Nanobody variants against Thalassospira RecA

The target was recombinase RecA from Thalassospira: MKNYIQAGSSLLFVNATGATIASGSPVVVGSQIGVAAVDIADGESGTVQMCDVFSLPKSAGSAIVQGDAVIFDVAASAFVPSSEAPAEGDIVGACTAWEAAESAATSVVVKINTGVGTVTPA

The starting nanobody, numbered sequentially, was: DVQLVESGGGLVQPGGSLRLSCAASGFTSSIYIEGWFRQAPGKEREFIGAILISNGKTYYAVSEKGRFTISRDNSKNTLYLQMNSLRPEDTAVYYCAASHSQVFYEGEEYFDYWGQGTLVTVSS

This is the structural model for those sequences.
């Protein structure tokens, strides 16, 4: 395949957060969500997964139904159901709940980047 | 909503220096990265460098050989590009850009907010 550049499941990115990103953590990539494949020290490069299904943090208090277009609450670094009102900066429409999660659950199984995503404006 | 406004462009002689500024306003607490790009006539927009707002660490394109310096005044939300030893090849429209992404790479697709650009002309 002569126009192939690279696999599209993961990319190398520089950590811009000011702190170490732990392996398995969700991170904001434009209007999408990445998952750190390794610990990434601040200012260093590391592999970030851009597709597939992961168990990721969920805010307790509301149930998520299977197939929900979950919102990434950037301040909490956790997912909430699409019925929640997003705050400025939250990522809407990028990820889909792969499994349901009960109201009290603190994790949810999510397929990342099933949608283009939108960064919530002010 | 973040707005970026560049200033400081103009006509400069070869060997000269110029300092560009980019003032950021709006929801600036949500951006992690600011950077500079330029677009010469008839060419694609190219990455110059970026700065991490949290700690001031800078990243420059491999092609930049130390003539340009990026800095930021966090109290004024203002990004700077100091350009020294300017050459006619540096003639371009210079853009500042910002990203709310928590990670980045050099592509313009990782930057969400763009200024209007400021023209730098280096005449021989």
């Amino acid at each position: 395949m002569k126009n192939y550049i690279q696999a599209g499941s993961s990319l190398l990115f520089v950590n811009a957060t000011g702190a170490t990103i732990a392996s398995g953590s969700p991170v904001v990539v434009g209007s999408q969500i990445g998952v750190a494949a390794v610990d990434i020290a601040d200012g260093e490069s590391g592999t970030v997964q851009m597709c597939d299904v992961f168990s990721l943090p969920k805010s307790a208090g509301s149930a998520i139904v299977q197939g929900d277009a979950v919102i990434f609450d950037v301040a909490a670094s956790a997912f909430v159901p699409s019925s929640e009102a997003p705050a400025e900066g939250d990522i809407v429409g990028a990820c889909t709940a792969w499994e349901a999660a009960e109201s009290a659950a603190t994790s949810v199984v999510v397929k990342i980047n099933t949608g283009v995503g939108t960064v919530t404006p002010a | 909503d973040v707005q970026l406004v560049e200033s400081g462009g103009g006509l400069v002689q070869p060997g000269g220096s110029l300092r560009l500024s980019c003032a950021a306003s709006g929801f600036t607490s949500s951006i992690y990265i600011e950077g500079w790009f330029r677009q010469a006539p008839g060419k694609e927009r190219e990455f110059i460098g970026a700065i991490l707002i949290s700690n001031g660490k800078t990243y420059y394109a491999v092609s930049e050989k130390g003539r340009f310096t990026i800095s930021r005044d966090n109290s004024k939300n203002t990004l700077y590009l100091q350009m020294n030893s300017l050459r006619p090849e540096d003639t371009a429209v210079y853009y500042c850009a910002a990203s709310h992404s928590q990670v980045f790479y050099e592509g313009e697709e990782y930057f969400d907010y763009w200024g209007q650009g400021t023209l730098v002309t280096v005449s021989s």

All structures were computed, and each change in binding reflects how a prediction model rated the interface, not a measurement.

The first design carried S101Y in CDR3 and was predicted to bind more weakly than the start. Ser101 had rested against target Val29 and hydrogen bonded to the backbone of Gly30. The variant could not be placed reliably, but a ring was probably too bulky so close to the target's main chain.

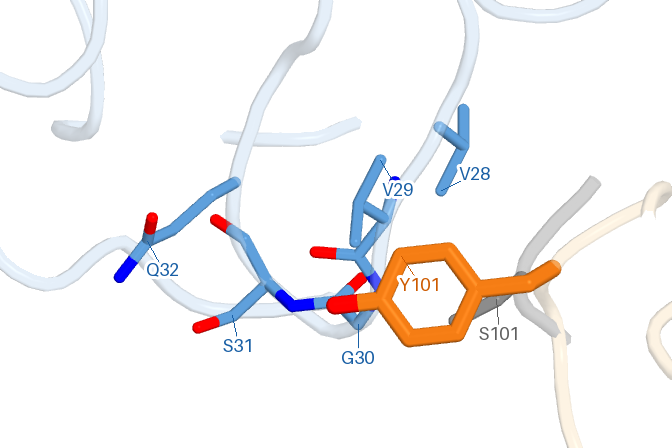
S101Y overlaid on the earlier pose, with the old side chain gray, the new one orange and target residues, including Val29 and Gly30, blue. Dashes in these pictures mark polar contacts in a single prediction; the text counts only contacts that most of the models share.

L52H, in CDR2, was predicted to impair binding, so the start remained the running best. Leu52 had packed against target Ala16, and with histidine no dependable pose emerged. An alanine methyl group presumably suited an aliphatic partner better than a polar ring.

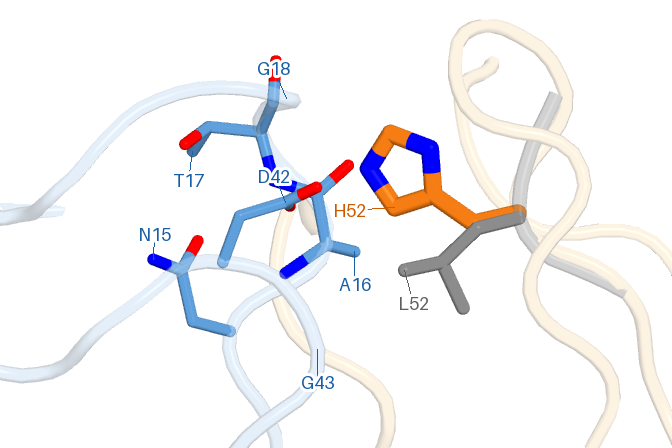
L52H overlaid on the earlier pose near target Ala16 and Thr17.

With Y105S in CDR3, predicted affinity increased, and this design became the running best. Tyrosine and serine both lay against target Phe13, so the contacts did not explain the gain. The position evidently had no need for an aromatic ring.

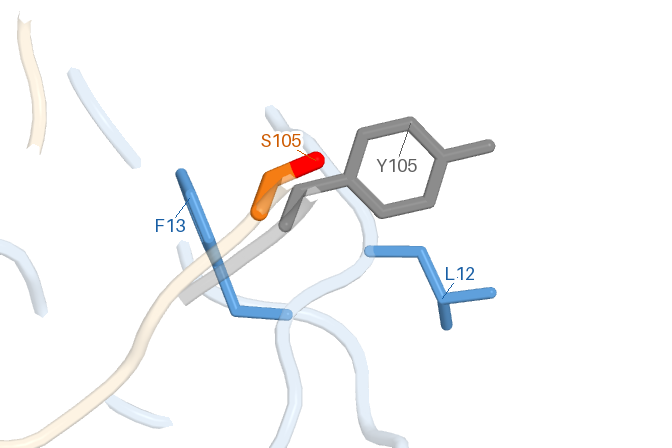
Y105S beside target Leu12 and Phe13.

Adding N55S in CDR2 left predicted binding about the same, and the mutation was not kept. Asn55 had hydrogen bonded to target Asp42, which the shorter serine hardly reached, and binder Gln102 also lost its packing on target Val27. Neither interaction seemed essential.

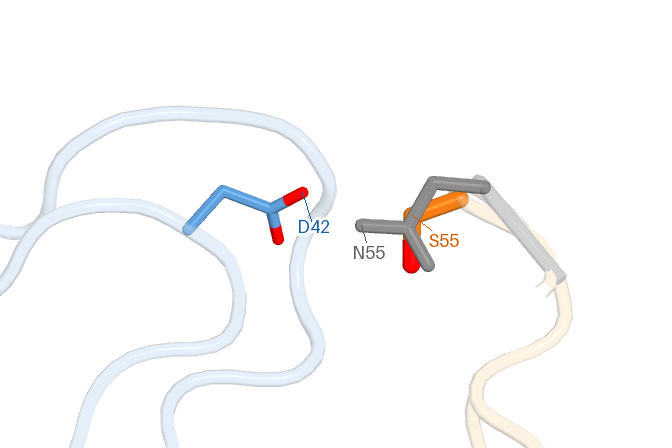
N55S beside target Asp42.

Q102L, in CDR3, was predicted to weaken binding greatly. Gln102 had paired its main chain with those of target Ala16 and Val28, packed against Thr17, Val27 and Val28, and hydrogen bonded through its side chain to the Val28 backbone. Leucine has no side-chain amide to make that last bond, which may be why the variant found no convincing pose.

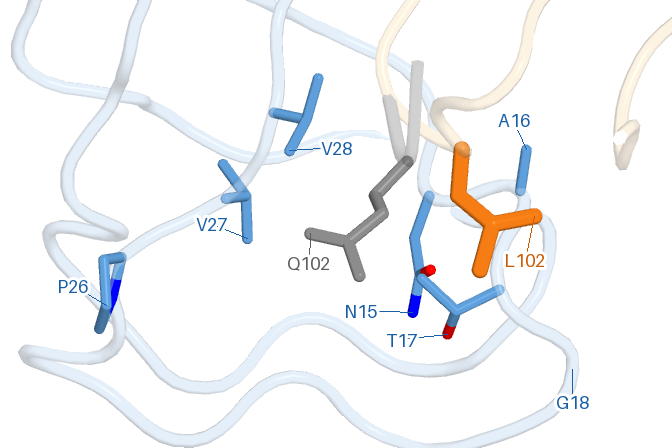
Q102L overlaid on the earlier pose among target Ala16, Thr17, Val27 and Val28.

Predicted affinity decreased sharply with S105R. The binder's serine had sat against target Phe13, whereas the arginine design could not be positioned with confidence. Since tyrosine had also packed here, bulk alone seemed an incomplete explanation; arginine's reach or its charge beside a hydrophobic surface may have mattered.

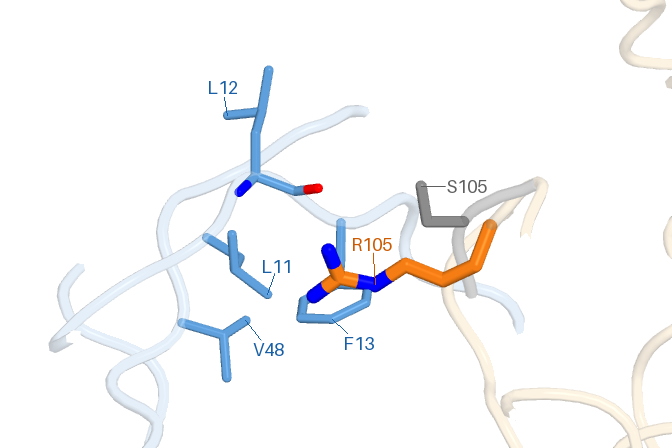
S105R overlaid on the earlier pose near target Leu11, Leu12, Phe13 and Val48.

The design with Y32A in CDR1 was predicted to bind much more weakly. Tyr32 had covered Ala16 and Thr17 in a target loop, and without it the binding mode became uncertain. A methyl group was probably too small to replace the ring's broad packing surface.

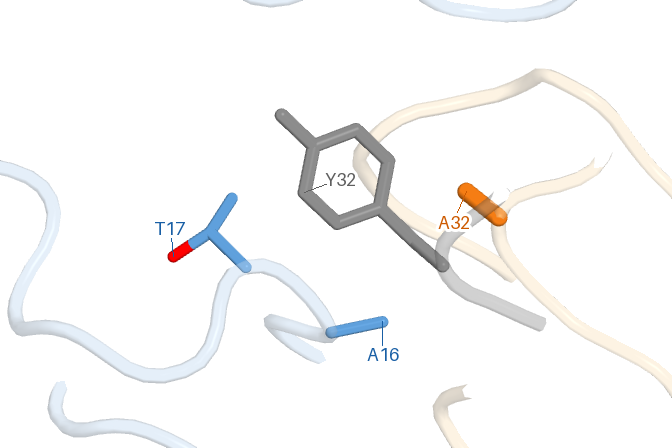
Y32A beside target Ala16 and Thr17.

F104L, in CDR3, was predicted to strengthen binding and joined Y105S in the running best. Like phenylalanine, leucine packed against Val14 in a target strand and paired with its backbone. The differences lay elsewhere: binder Thr28 gained a hydrogen bond to target Glu88, binder Ser101 gained one to the target's Val28 backbone, and binder Tyr110 picked up target Gly30. Both Ser105 and Tyr110 of the binder lost their packing on target Phe13. The smaller side chain may have let the loop settle differently.

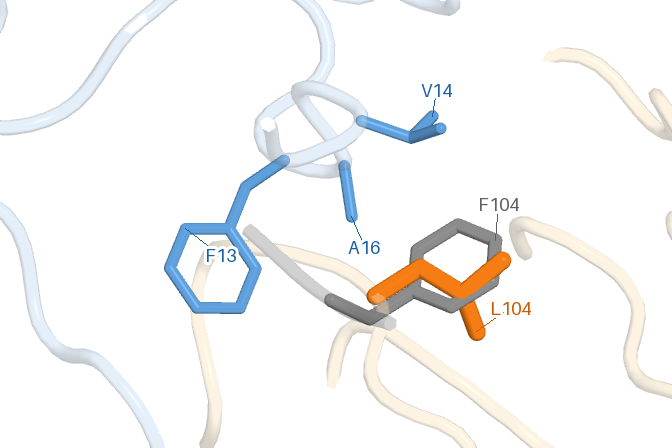
F104L with target Phe13, Val14 and Ala16.

On that background, Y59P in CDR2 was predicted to impair binding. Tyr59 had packed on target Val14 and hydrogen bonded to the Gly43 backbone, and proline retained only the packing. Nearby binder Lys57 lost both its own bond to target Gly43 and its salt bridge to Glu44, suggesting that the tyrosine helped organize this polar patch.

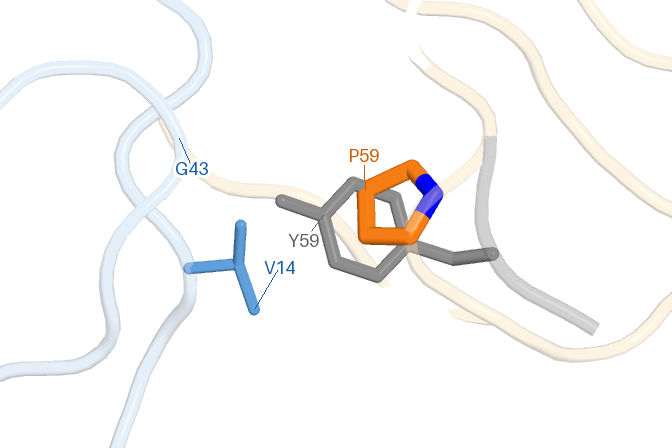
Y59P with target Val14 and Gly43.

Y32G brought a large decrease in predicted affinity. Glycine left no side chain where the binder's ring had met target Ala16 and Thr17, and no trustworthy pose resulted. As with alanine, lost packing was the likely cause, perhaps compounded by a more flexible CDR1.

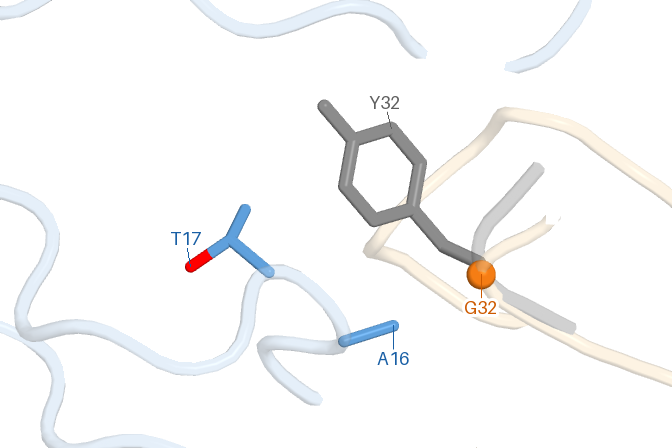
Y32G overlaid on the earlier pose beside target Ala16 and Thr17.

S101G was predicted to weaken binding severely. In the running best, Ser101 hydrogen bonded to the backbone of target Val28 and Gly30; glycine only grazed those residues and Ala16. Taken with the tyrosine result, this suggested a site that needed a small side chain still able to hydrogen bond.

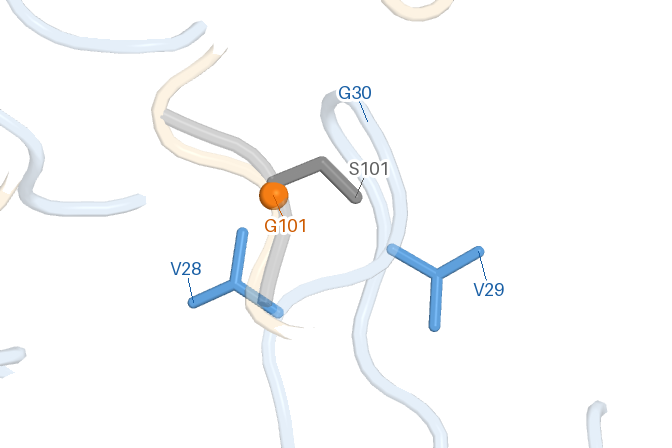
S101G with target Val28, Val29 and Gly30.

The Y59L design was predicted to bind more weakly. Where tyrosine had engaged target Val14 and Gly43, leucine made no consistent contact. Binder Lys57 gained packing on target Gly43 but lost its salt bridge to Glu44, and binder Thr28 lost its bond to target Glu88. Both replacements of Tyr59 thus removed the hydroxyl and disturbed the neighboring salt bridge, so hydrophobicity alone appeared insufficient.

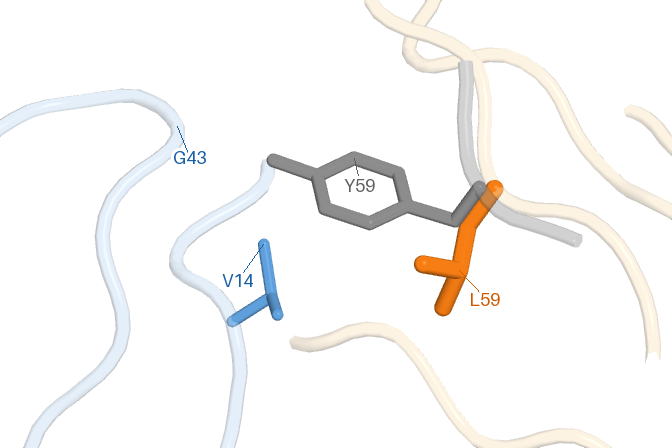
Y59L with target Val14 and Gly43.

S54R, in CDR2, was predicted to improve binding and was carried forward with Y105S/F104L. Serine had hydrogen bonded to target Asp42. Arginine instead bonded to the backbone of target Thr17 and lay against Gly18. No salt bridge to Asp42 appeared, so the benefit more plausibly came from a long hydrogen bond donor reaching the loop's main chain.

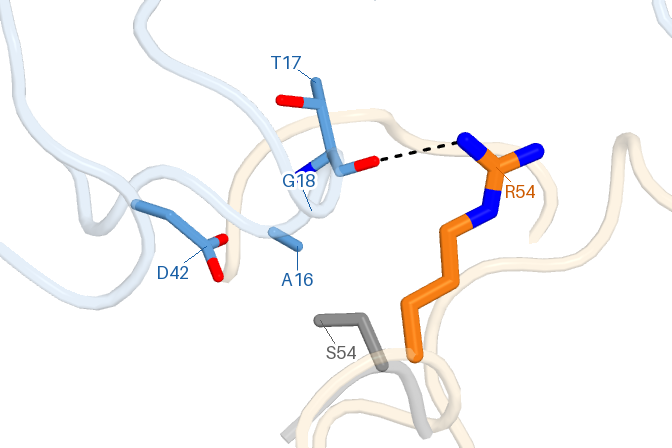
S54R with target Thr17, Gly18 and Asp42.

With L104F, which restored the starting residue, predicted affinity decreased steeply. The binder kept its backbone pairing and packing with target Val14, but distant contacts shifted. Binder Thr28 and His100 stopped packing on target Glu88, which met binder Asp1 and Phe27 instead. His100 also left target Gly89, while binder Tyr110 regained target Phe13. This again suggested that position 104 influenced how the whole nanobody sat.

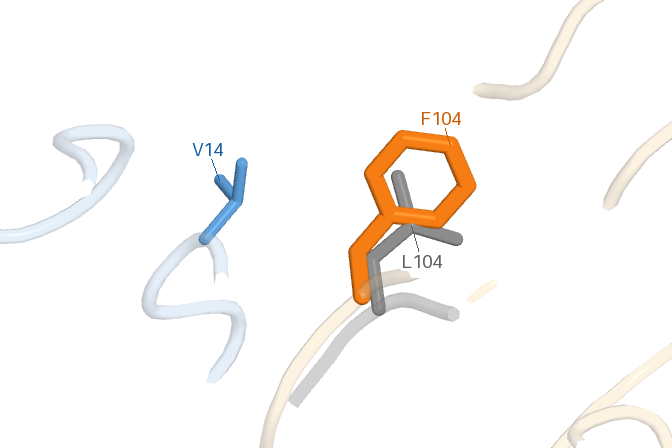
L104F beside target Val14.

H100Y, in CDR3, made little difference to predicted binding and was not retained. Tyrosine preserved histidine's packing on target Glu88, Gly89 and Val119 and added hydrogen bonds to Glu88 and the Ala122 backbone. Binder Asp112 lost its packing on target Val119, however. That loss, or the cost of desolvating polar groups, may have offset the new bonds.

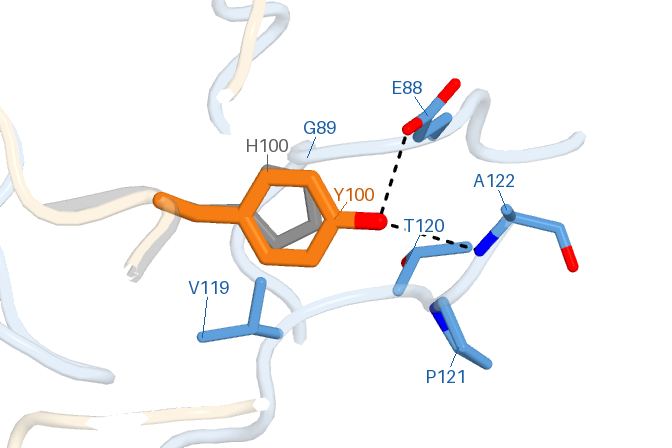
H100Y among target Glu88, Gly89, Val119 and Ala122.

Predicted affinity was essentially unchanged by D112L in CDR3, so the running best kept aspartate. Asp112 had touched target Val119, and leucine extended that packing to Pro121. Although chemically well matched, the extra hydrophobic contact apparently counted for little.

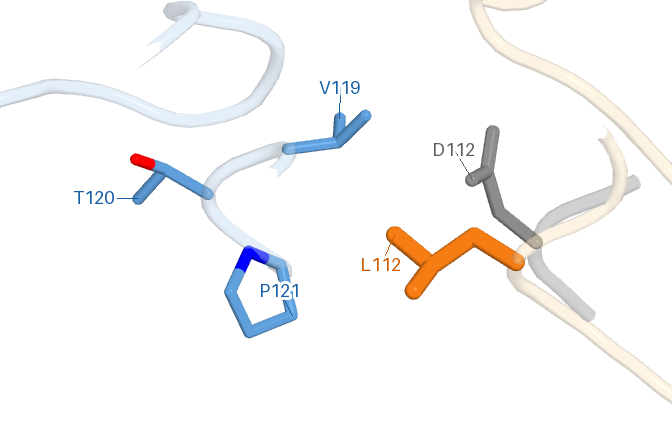
D112L with target Val119, Thr120 and Pro121.

Y32T was predicted to impair binding badly. The binder's tyrosine had still been packed on target Ala16 and Thr17, and the threonine variant had no well-defined pose. A hydroxyl on a short side chain was seemingly no substitute for the ring, consistent with the alanine and glycine results.

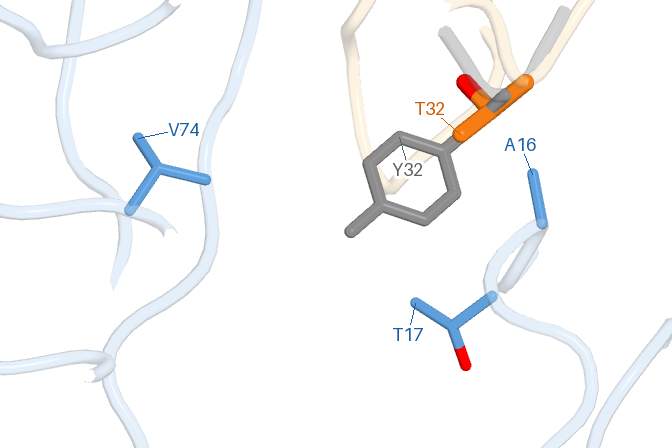
Y32T with target Ala16, Thr17 and Val74.

The best design overall carried S54R/F104L/Y105S, had a confidently modelled interface and was predicted to bind much more tightly than the start: DVQLVESGGGLVQPGGSLRLSCAASGFTSSIYIEGWFRQAPGKEREFIGAILIRNGKTYYAVSEKGRFTISRDNSKNTLYLQMNSLRPEDTAVYYCAASHSQVLSEGEEYFDYWGQGTLVTVSS

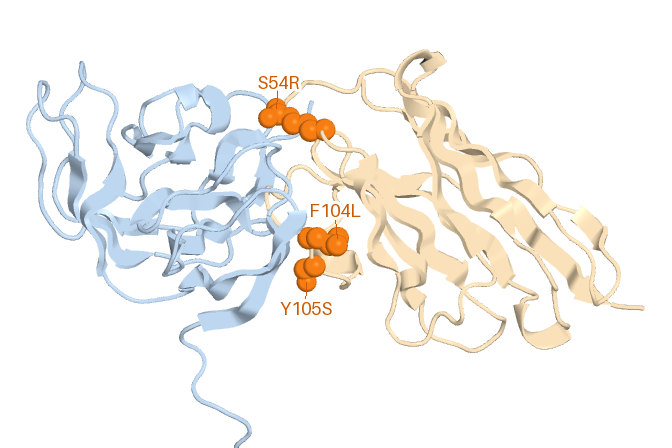
The final complex, with the target pale blue, the binder pale orange and the S54R/F104L/Y105S side chains as orange spheres.

The predictions favored a binder that hydrogen bonded to this target's main chain and packed compactly around it. In CDR3, that meant a small polar Ser101 and the amide of Gln102 along the target's Val28 to Gly30 stretch, with binder Val103 against target Phe13, Val14 and Val29. Leucine was preferred to phenylalanine at binder position 104, and serine to tyrosine or arginine at 105.

Around that core, the target's Ala16 to Gly18 loop was best met by the binder's aromatic Tyr32, aliphatic Leu52 and long, polar Arg54. Target Gly43 and Glu44 were served by binder Tyr59 and Lys57. The predictions argued against shrinking binder position 32, putting histidine at 52, replacing the polar groups at 59 or 102 with nonpolar ones, and either enlarging or removing the side chain at 101. The mutations tried at binder positions 55, 100 and 112 were tolerated, but added contacts alone did not ensure tighter predicted binding.